Designing a minibinder for the DUF2922 domain-containing protein from Savagea

How does a small protein hold a surface that is greasy in some places and charged in others? That is the problem posed by this site on the target, the DUF2922 domain-containing protein from Savagea. Nonpolar side chains need cover from nonpolar partners, while the charged groups among them need partners of their own. The binder is a 79-residue minibinder. All structures and outcomes here are computed, not measured, so every statement about binding is a prediction.

Target sequence: MKELQLVFLTSLGKRVTYAIPDPRESMTEEEVVDVMQEIIATNAFLIDGGTLTEALEAKVVARDTSIVYAR

Starting design: MSKFKVYEKPKVKSEFSAESVKEIFELLLRLIKFLMGLKDVKRVADNVVVARNKNGRRVILFFEEDEDGDWHFYLAVEQ

Here is the predicted structure of the unmutated complex.
């Protein structure tokens, strides 16, 4: 399972991460940054009393689970 | 038991009108559709959209107002 983690800075100086499961296979840096900027531009989200202000990073995280025992 | 895993998205500020919340939902739908490569997108209610992801699993995007008047956006993915 892969997820795309979008990391933002808030107006209160905190880092927040939102995960998008099963992202498409490939995206350019420009495409991802544009999406993050559109999210910021809404200025619509309540984050611990603050708002999103900057796009800090976007990363794809892969998680693999192997069952070594199951009864 | 449950066939869906729910991913909660950030709350929308309560001062927004229901019409503005719908516009924000439409924007988020477009962005999530792009990021996940969603297909077969169908609106099944004013606040609910259903689609399929790249693996053919059902995805549900919906929004609802909580008891404090804050709007929540949710992404649910069929397991």
């Amino acid at each position: 399972m892969k997820e795309l983690q979008l990391v933002f800075l808030t107006s209160l100086g905190k880092r927040v991460t939102y995960a998008i499961p099963d992202p498409r296979e490939s995206m350019t840096e420009e495409e991802v940054v544009d999406v993050m900027q559109e999210i910021i531009a809404t200025n619509a989200f309540l984050i611990d009393g603050g708002t999103l202000t900057e796009a800090l990073e976007a990363k794809v995280v892969a998680r693999d689970t192997s069952i070594v025992y199951a009864r | 038991m449950s066939k869906f895993k729910v991913y909660e998205k950030p709350k929308v500020k309560s001062e927004f009108s229901a019409e503005s919340v719908k516009e924000i939902f439409e924007l988020l739908l477009r962005l999530i559709k792009f990021l996940m490569g969603l297909k077969d997108v169908k609106r099944v209610a004013d606040n609910v959209v259903v689609a399929r992801n790249k693996n053919g699993r059902r995805v549900i995007l919906f929004f609802e107002e909580d008891e404090d008047g804050d709007w929540h956006f949710y992404l649910a993915v069929e397991q």

On the target, strands supply L4, I20 and P21, a helix presents V35, E38 and I39, and a loop offers N43, A44, F45 and L46. Another loop adds the charged D22, R24 and E25. The starting design meets them mainly with its first helix (I24 to M36) and the loop before it (K9 to F16). Each design below changes the best design so far, beginning with this one.

Q: What happens with K13F plus M36G? K13, in the binder's loop, hydrogen-bonds to N43, pairs backbone to backbone with A44, and covers A44, F45 and L46. M36, at the end of helix 1, covers I20 and P21.

A: The design ranks far worse, so the starting design remains the best so far. Neither F13 nor G36 is placed with confidence in the model. Glycine has no side chain to cover I20 and P21, which may contribute, but the two substitutions can't be separated.

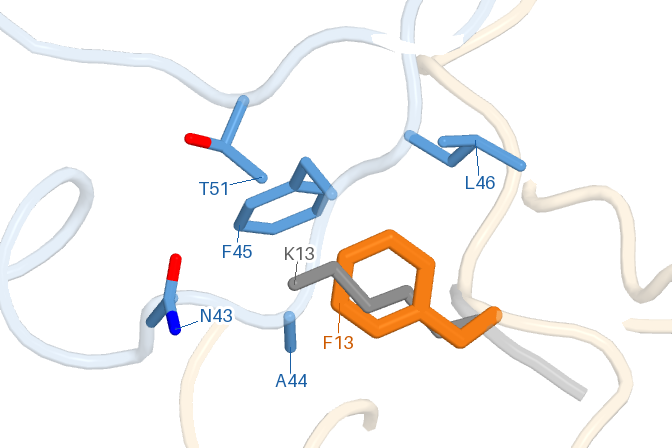
K13F in close-up, with the old side chain in gray, the new one in orange and target residues N43, A44, F45, L46 and T51 in blue. These views use one predicted model apiece and draw its polar contacts as dashes; a bond that most other predictions lack is treated as absent in the text.

Q: Can position 13 do with much less? K13A trims the same lysine to a methyl group. D70E lengthens an acidic side chain on strand 5 that only grazes L46.

A: This design ranks about level with the best so far, which stays in place. A13 keeps the backbone pairing with A44 but loses the lysine's other contacts, and E70 still only grazes L46. The surviving bond doesn't depend on the side chain, which may be why the loss is tolerated.

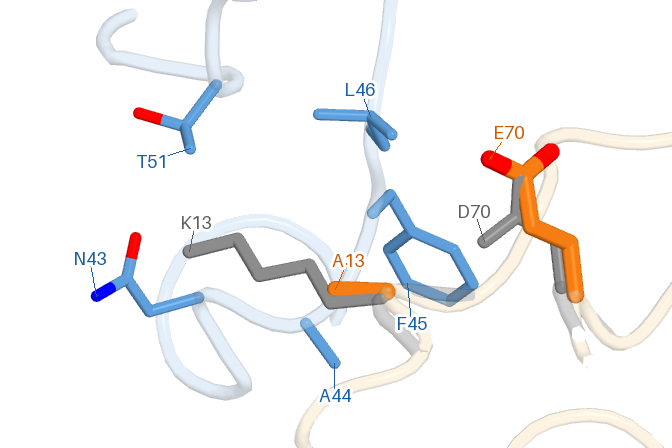
K13A and D70E beside target residues N43, A44, F45, L46 and T51.

Q: What do K9Q and F16L do together? K9, in the loop, hydrogen-bonds through its side chain to the backbone of A19. F16, further along that loop, rests on A44.

A: The pair is predicted to be harmless, with no clear gain, and isn't carried forward. Q9 loses the hydrogen bond and merely brushes Y18 and A19. L16 still covers A44, and nearby I24 now reaches T42. Leucine is nonpolar like phenylalanine, which probably suits A44 well enough.

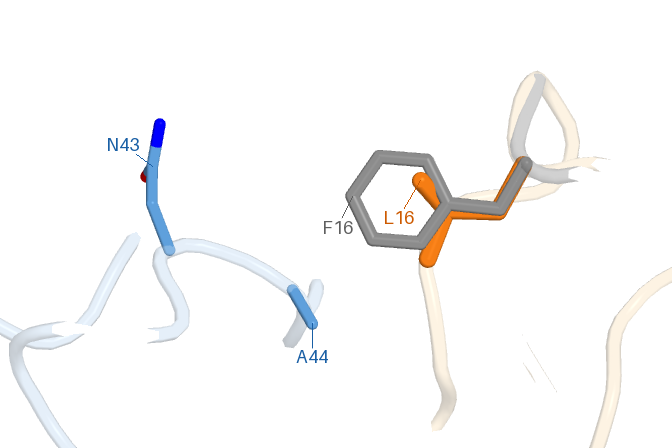
F16L next to target residues N43 and A44.

Q: How does helix 1 take R30K plus L31I, with W71Y on strand 5? R30 lies close to E38 without firmly engaging it, L31 covers V35, E38 and I39, and W71 has no lasting target contact.

A: In silico, the three substitutions leave the ranking roughly unchanged, and the best design so far stands. K30 forms a salt bridge with E38, I31 keeps V35 and I39 but leaves E38, and Y71 still touches nothing steadily. The new charge pairing may offset the contact lost at position 31.

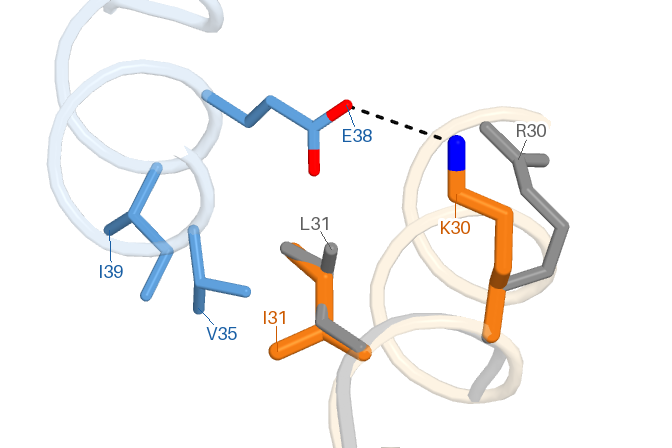
L31I and R30K facing target residues V35, E38 and I39.

Q: Do two added aromatics help? K11F replaces a loop lysine whose backbone pairs with that of L46. N53Y replaces a strand 3 asparagine that hydrogen-bonds to D22.

A: No clear difference is computed, so neither is kept. F11 packs against F45 but loses the backbone pairing with L46, while Y53 hydrogen-bonds to the backbone of P21 and D22 and also covers D22. K9 gains Y18 and R57 gains a salt bridge with D22, yet P10 and V12 both leave F45 and K13 loses its bond to the N43 backbone. The gains and losses may simply balance.

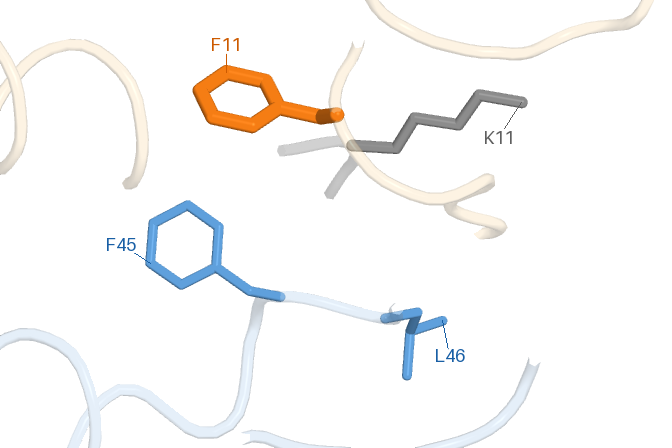
K11F with target residues F45 and L46.

Q: Is L28M a fair swap in helix 1, alongside N55S? L28 sits against F45. N55, in a loop, just reaches D22.

A: The design ranks on a par with the best so far, which is unchanged. M28 still covers F45, S55 has no lasting contact, and F34 no longer touches M27. Methionine is nonpolar and close to leucine in size, which likely explains why F45 stays covered.

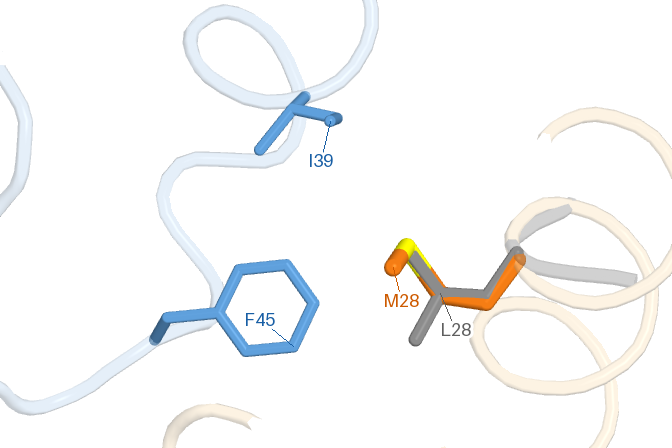
L28M alongside target residues I39 and F45.

Q: What if the edge near P21 and D22 becomes less polar? Y7M changes a strand 1 tyrosine that rests on P21, N53V removes the asparagine bonded to D22, and N55S again shortens the loop residue that grazes D22.

A: Nothing measurable in the ranking separates this design from the best so far, and the substitutions are dropped. M7 covers A19 as well as P21, V53 packs on D22, and S55 makes no steady contact. R57 gains a salt bridge with D22 while K54 loses its own with E25, so one charge pair may stand in for the other.

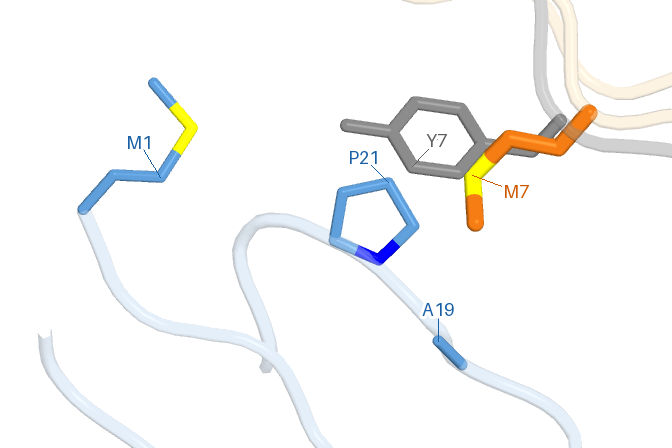
Y7M near target residues M1, A19 and P21.

Q: What do Y7I, K11N and F34M do as a set? Y7 rests on P21, K11 pairs through its backbone with L46, and F34, in helix 1, covers R24, M27, E31 and V35.

A: This one ranks worse and is set aside. I7 has no lasting contact, while N11 keeps the backbone pairing. M34 holds V35 and makes a backbone hydrogen bond to R24, but no longer covers M27 or E31. K9 and K13 also lose contacts. Losing aromatic bulk at position 34 may matter, though the set doesn't isolate it.

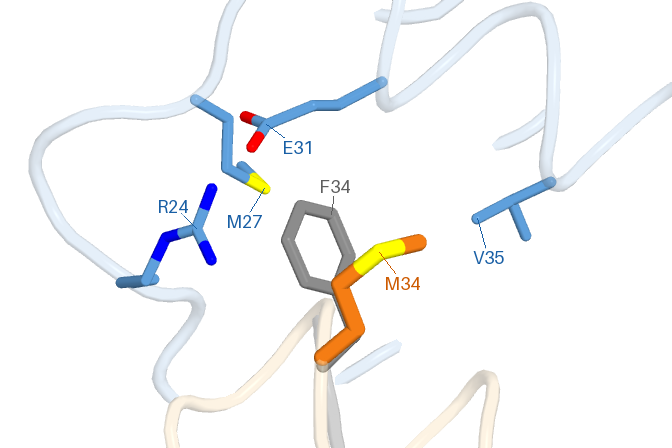
F34M among target residues R24, M27, E31 and V35.

Q: Can the loop do without both lysines? K11M and K13D change two neighbors of the target's N43 to L46 stretch. K11 pairs with L46 through its backbone, and K13 adds side-chain bonds to N43 and cover for A44, F45 and L46.

A: The pair is computed to be neutral, and the best design so far holds. M11 and D13 both keep their backbone pairings, with L46 and A44 respectively, while the contacts of the K13 side chain disappear. As with K13A, the backbone bonds may be enough to hold the loop here.

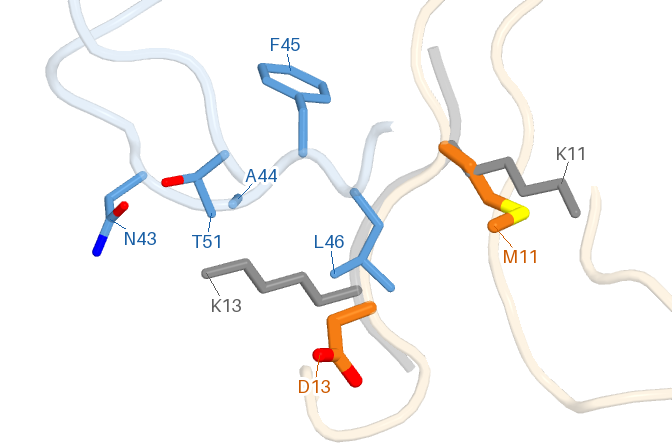
K13D and K11M by target residues N43, A44, F45, L46 and T51.

Q: What comes of I24L, L31I and G37D? I24 covers A44 and F45, L31 covers V35, E38 and I39, and G37, in the loop after helix 1, only skims R24.

A: The design outperforms the best so far in silico, and all three substitutions carry forward. L24 keeps A44 and F45 and adds T42, I31 keeps V35 and I39, and D37 packs on R24. K13 also covers N43, and F34 gains a backbone hydrogen bond to R24. An acidic residue beside R24 is a sensible charge match, but the credit belongs to the set.

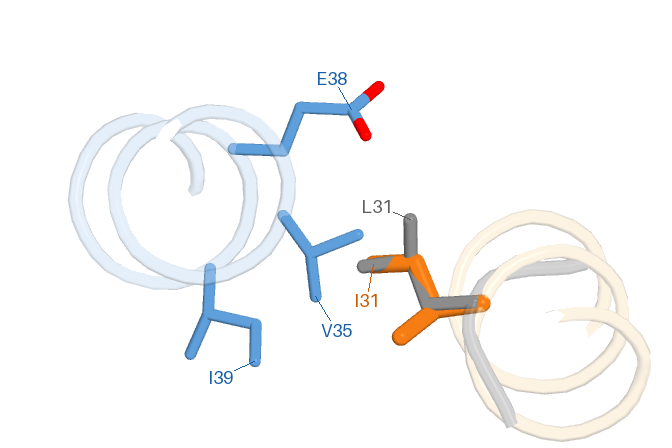
L31I against target residues V35, E38 and I39.

Q: Next, from that improved design, what do Y7H and K9F do? Y7 rests on P21, and K9 hydrogen-bonds to the backbone of A19.

A: Together they are predicted to be helpful, and both are kept. H7 still covers P21, but F9 has no lasting target contact, the bond to A19 is gone, and I31 leaves I39. The contacts don't explain this gain.

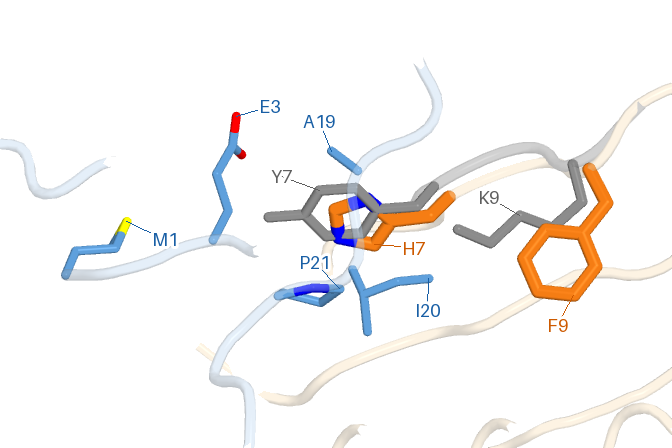
Y7H and K9F near target residues M1, E3, A19, I20 and P21.

Q: How do K13M, L24S and I31V fare? K13 bonds to N43 and its backbone, pairs with the backbone of A44, and covers N43, A44 and F45. L24 covers T42, A44 and F45, and I31 covers V35.

A: The set is computed to be strongly unfavorable, ranking far worse, and is discarded. M13 touches only L46, S24 skims T42 and A44, and V31 covers V35 and I39. F9 and L27 gain contacts without rescuing the ranking. Serine is small and polar, a likely poor stand-in for leucine beside F45, although K13M may share the blame.

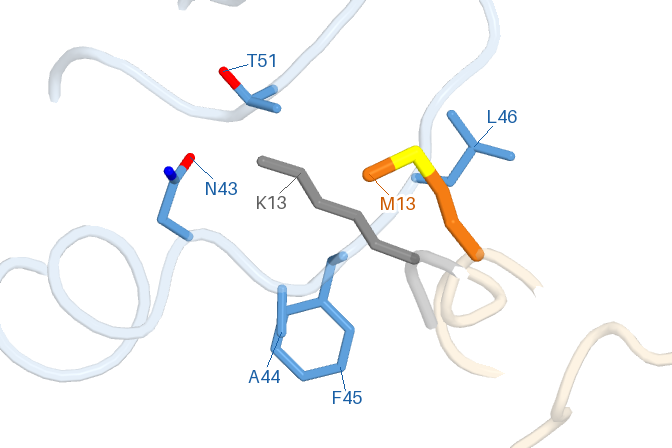
K13M beside target residues N43, A44, F45, L46 and T51.

Q: Does H7Y, which restores the original tyrosine, work with H72F? H7 covers P21, while H72, on strand 5, has no steady target contact.

A: The design ranks better, and both substitutions join the best design so far. Y7 still covers P21, F72 still lacks a lasting contact, and K11 now packs on L46. That small change is a thin explanation, so the cause remains open.

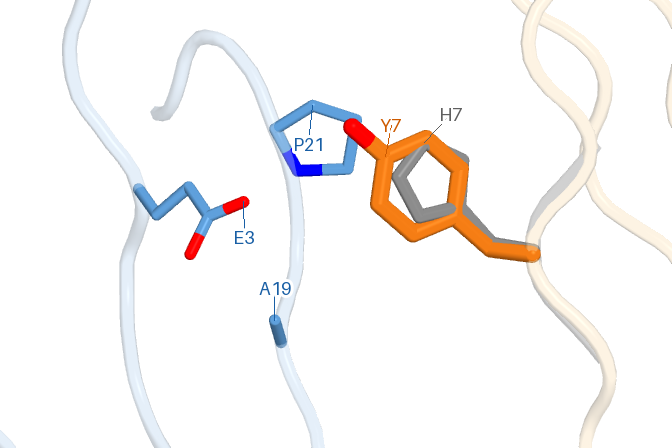
H7Y with target residues E3, A19 and P21.

Q: Can the middle of helix 1 accept L27P and L28K? L27 just touches E38 and T42, and L28 covers F45.

A: This design is predicted to bind far worse, so the best design so far is kept. P27 packs on T42, while K28 covers A44 and hydrogen-bonds to its backbone but leaves F45. P10 also leaves F45, K11 loses its pairing with L46, and K13 loses its bond to the N43 backbone. A charged lysine probably suits F45 less than leucine or methionine does, but L27P is not ruled out as the cause.

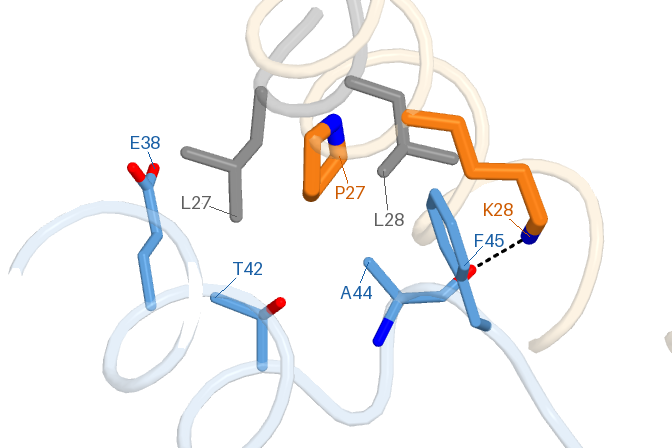
L28K and L27P close to target residues E38, T42, A44 and F45.

Q: What about F34I plus L35E at the end of helix 1? F34 covers R24, E31 and V35 and bonds to R24 through its backbone. L35 covers L4, I20 and V35 and pairs with the backbone of R24.

A: The pair ranks far worse and goes no further. I34 scarcely meets R24. E35 keeps I20 and the backbone pairing and gains a salt bridge with R24, but loses L4 and V35. Y7 and K5 pick up contacts with E3, while D37 leaves R24. A charged side chain is likely a poor match for those nonpolar neighbors, even with R24 close by.

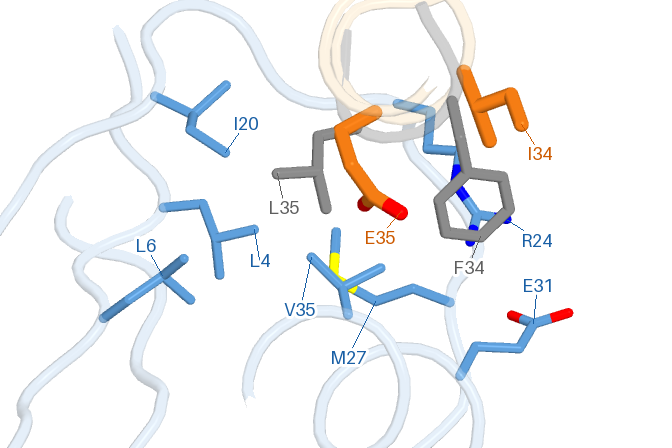
L35E and F34I around target residues L4, L6, I20, R24, M27, E31 and V35.

Q: Finally, what if two basic residues turn acidic? K11E replaces a loop lysine that packs on L46 and pairs with its backbone. R30E replaces a helix 1 arginine that now forms a salt bridge with E38.

A: The design underperforms the best so far, and neither substitution is carried forward. E11 keeps the backbone pairing but not the packing, and E30 has no lasting contact. Putting a negative charge near E38 instead of a positive one is a likely reason, though K11E could contribute.

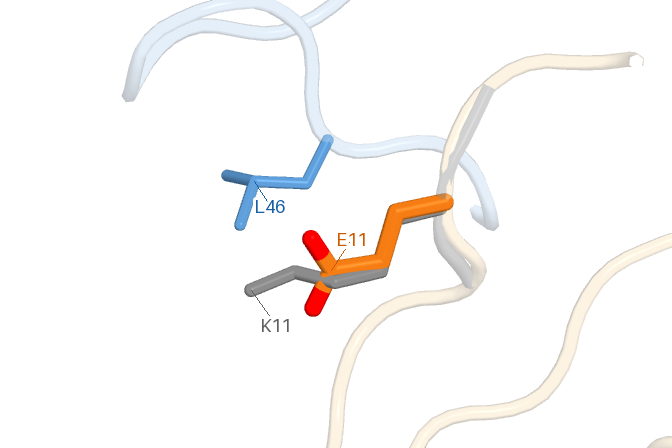
K11E and target residue L46.

The best design overall therefore carries K9F, I24L, L31I, G37D and H72F, with Y7 back as it began. It is predicted to rank far better than the starting design.

Final design: MSKFKVYEFPKVKSEFSAESVKELFELLLRIIKFLMDLKDVKRVADNVVVARNKNGRRVILFFEEDEDGDWFFYLAVEQ

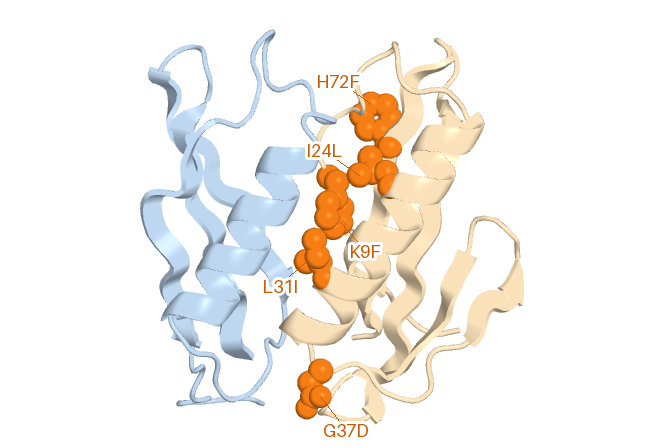
The whole final complex, with the target in pale blue, the binder in pale orange and the side chains that differ from the start as orange spheres.

What does this target want from a binder? The predictions favor a nonpolar face on helix 1. Positions 24 and 28 should be nonpolar to cover F45: leucine serves at both and methionine is tolerated at 28, while serine at 24 and lysine at 28 appear only in designs that rank far worse. Position 34 favors phenylalanine, since methionine and isoleucine both came in losing sets. Leucine at 35 fits L4, I20 and V35, where glutamate looks unsuitable, and M36 covers I20 and P21. Position 31 accepts leucine or isoleucine.

Charge matters at the edges. A basic residue at 30 suits E38, and an acidic one there is best avoided. Aspartate at 37 sits well beside R24. In the loop, the backbone pairings of K11 and K13 with L46 and A44 recur in the better designs. Lysine at 13 adds bonds to N43, yet alanine and aspartate rank about level, so its side chain may not be essential. Position 7 tolerates tyrosine, histidine or methionine over P21, and position 53 tolerates asparagine, tyrosine or valine near D22.

Most of these substitutions were tested in company, so they are leads rather than rules. The gains seen with K9F and H72F, neither of which has a steady target contact, remain unexplained.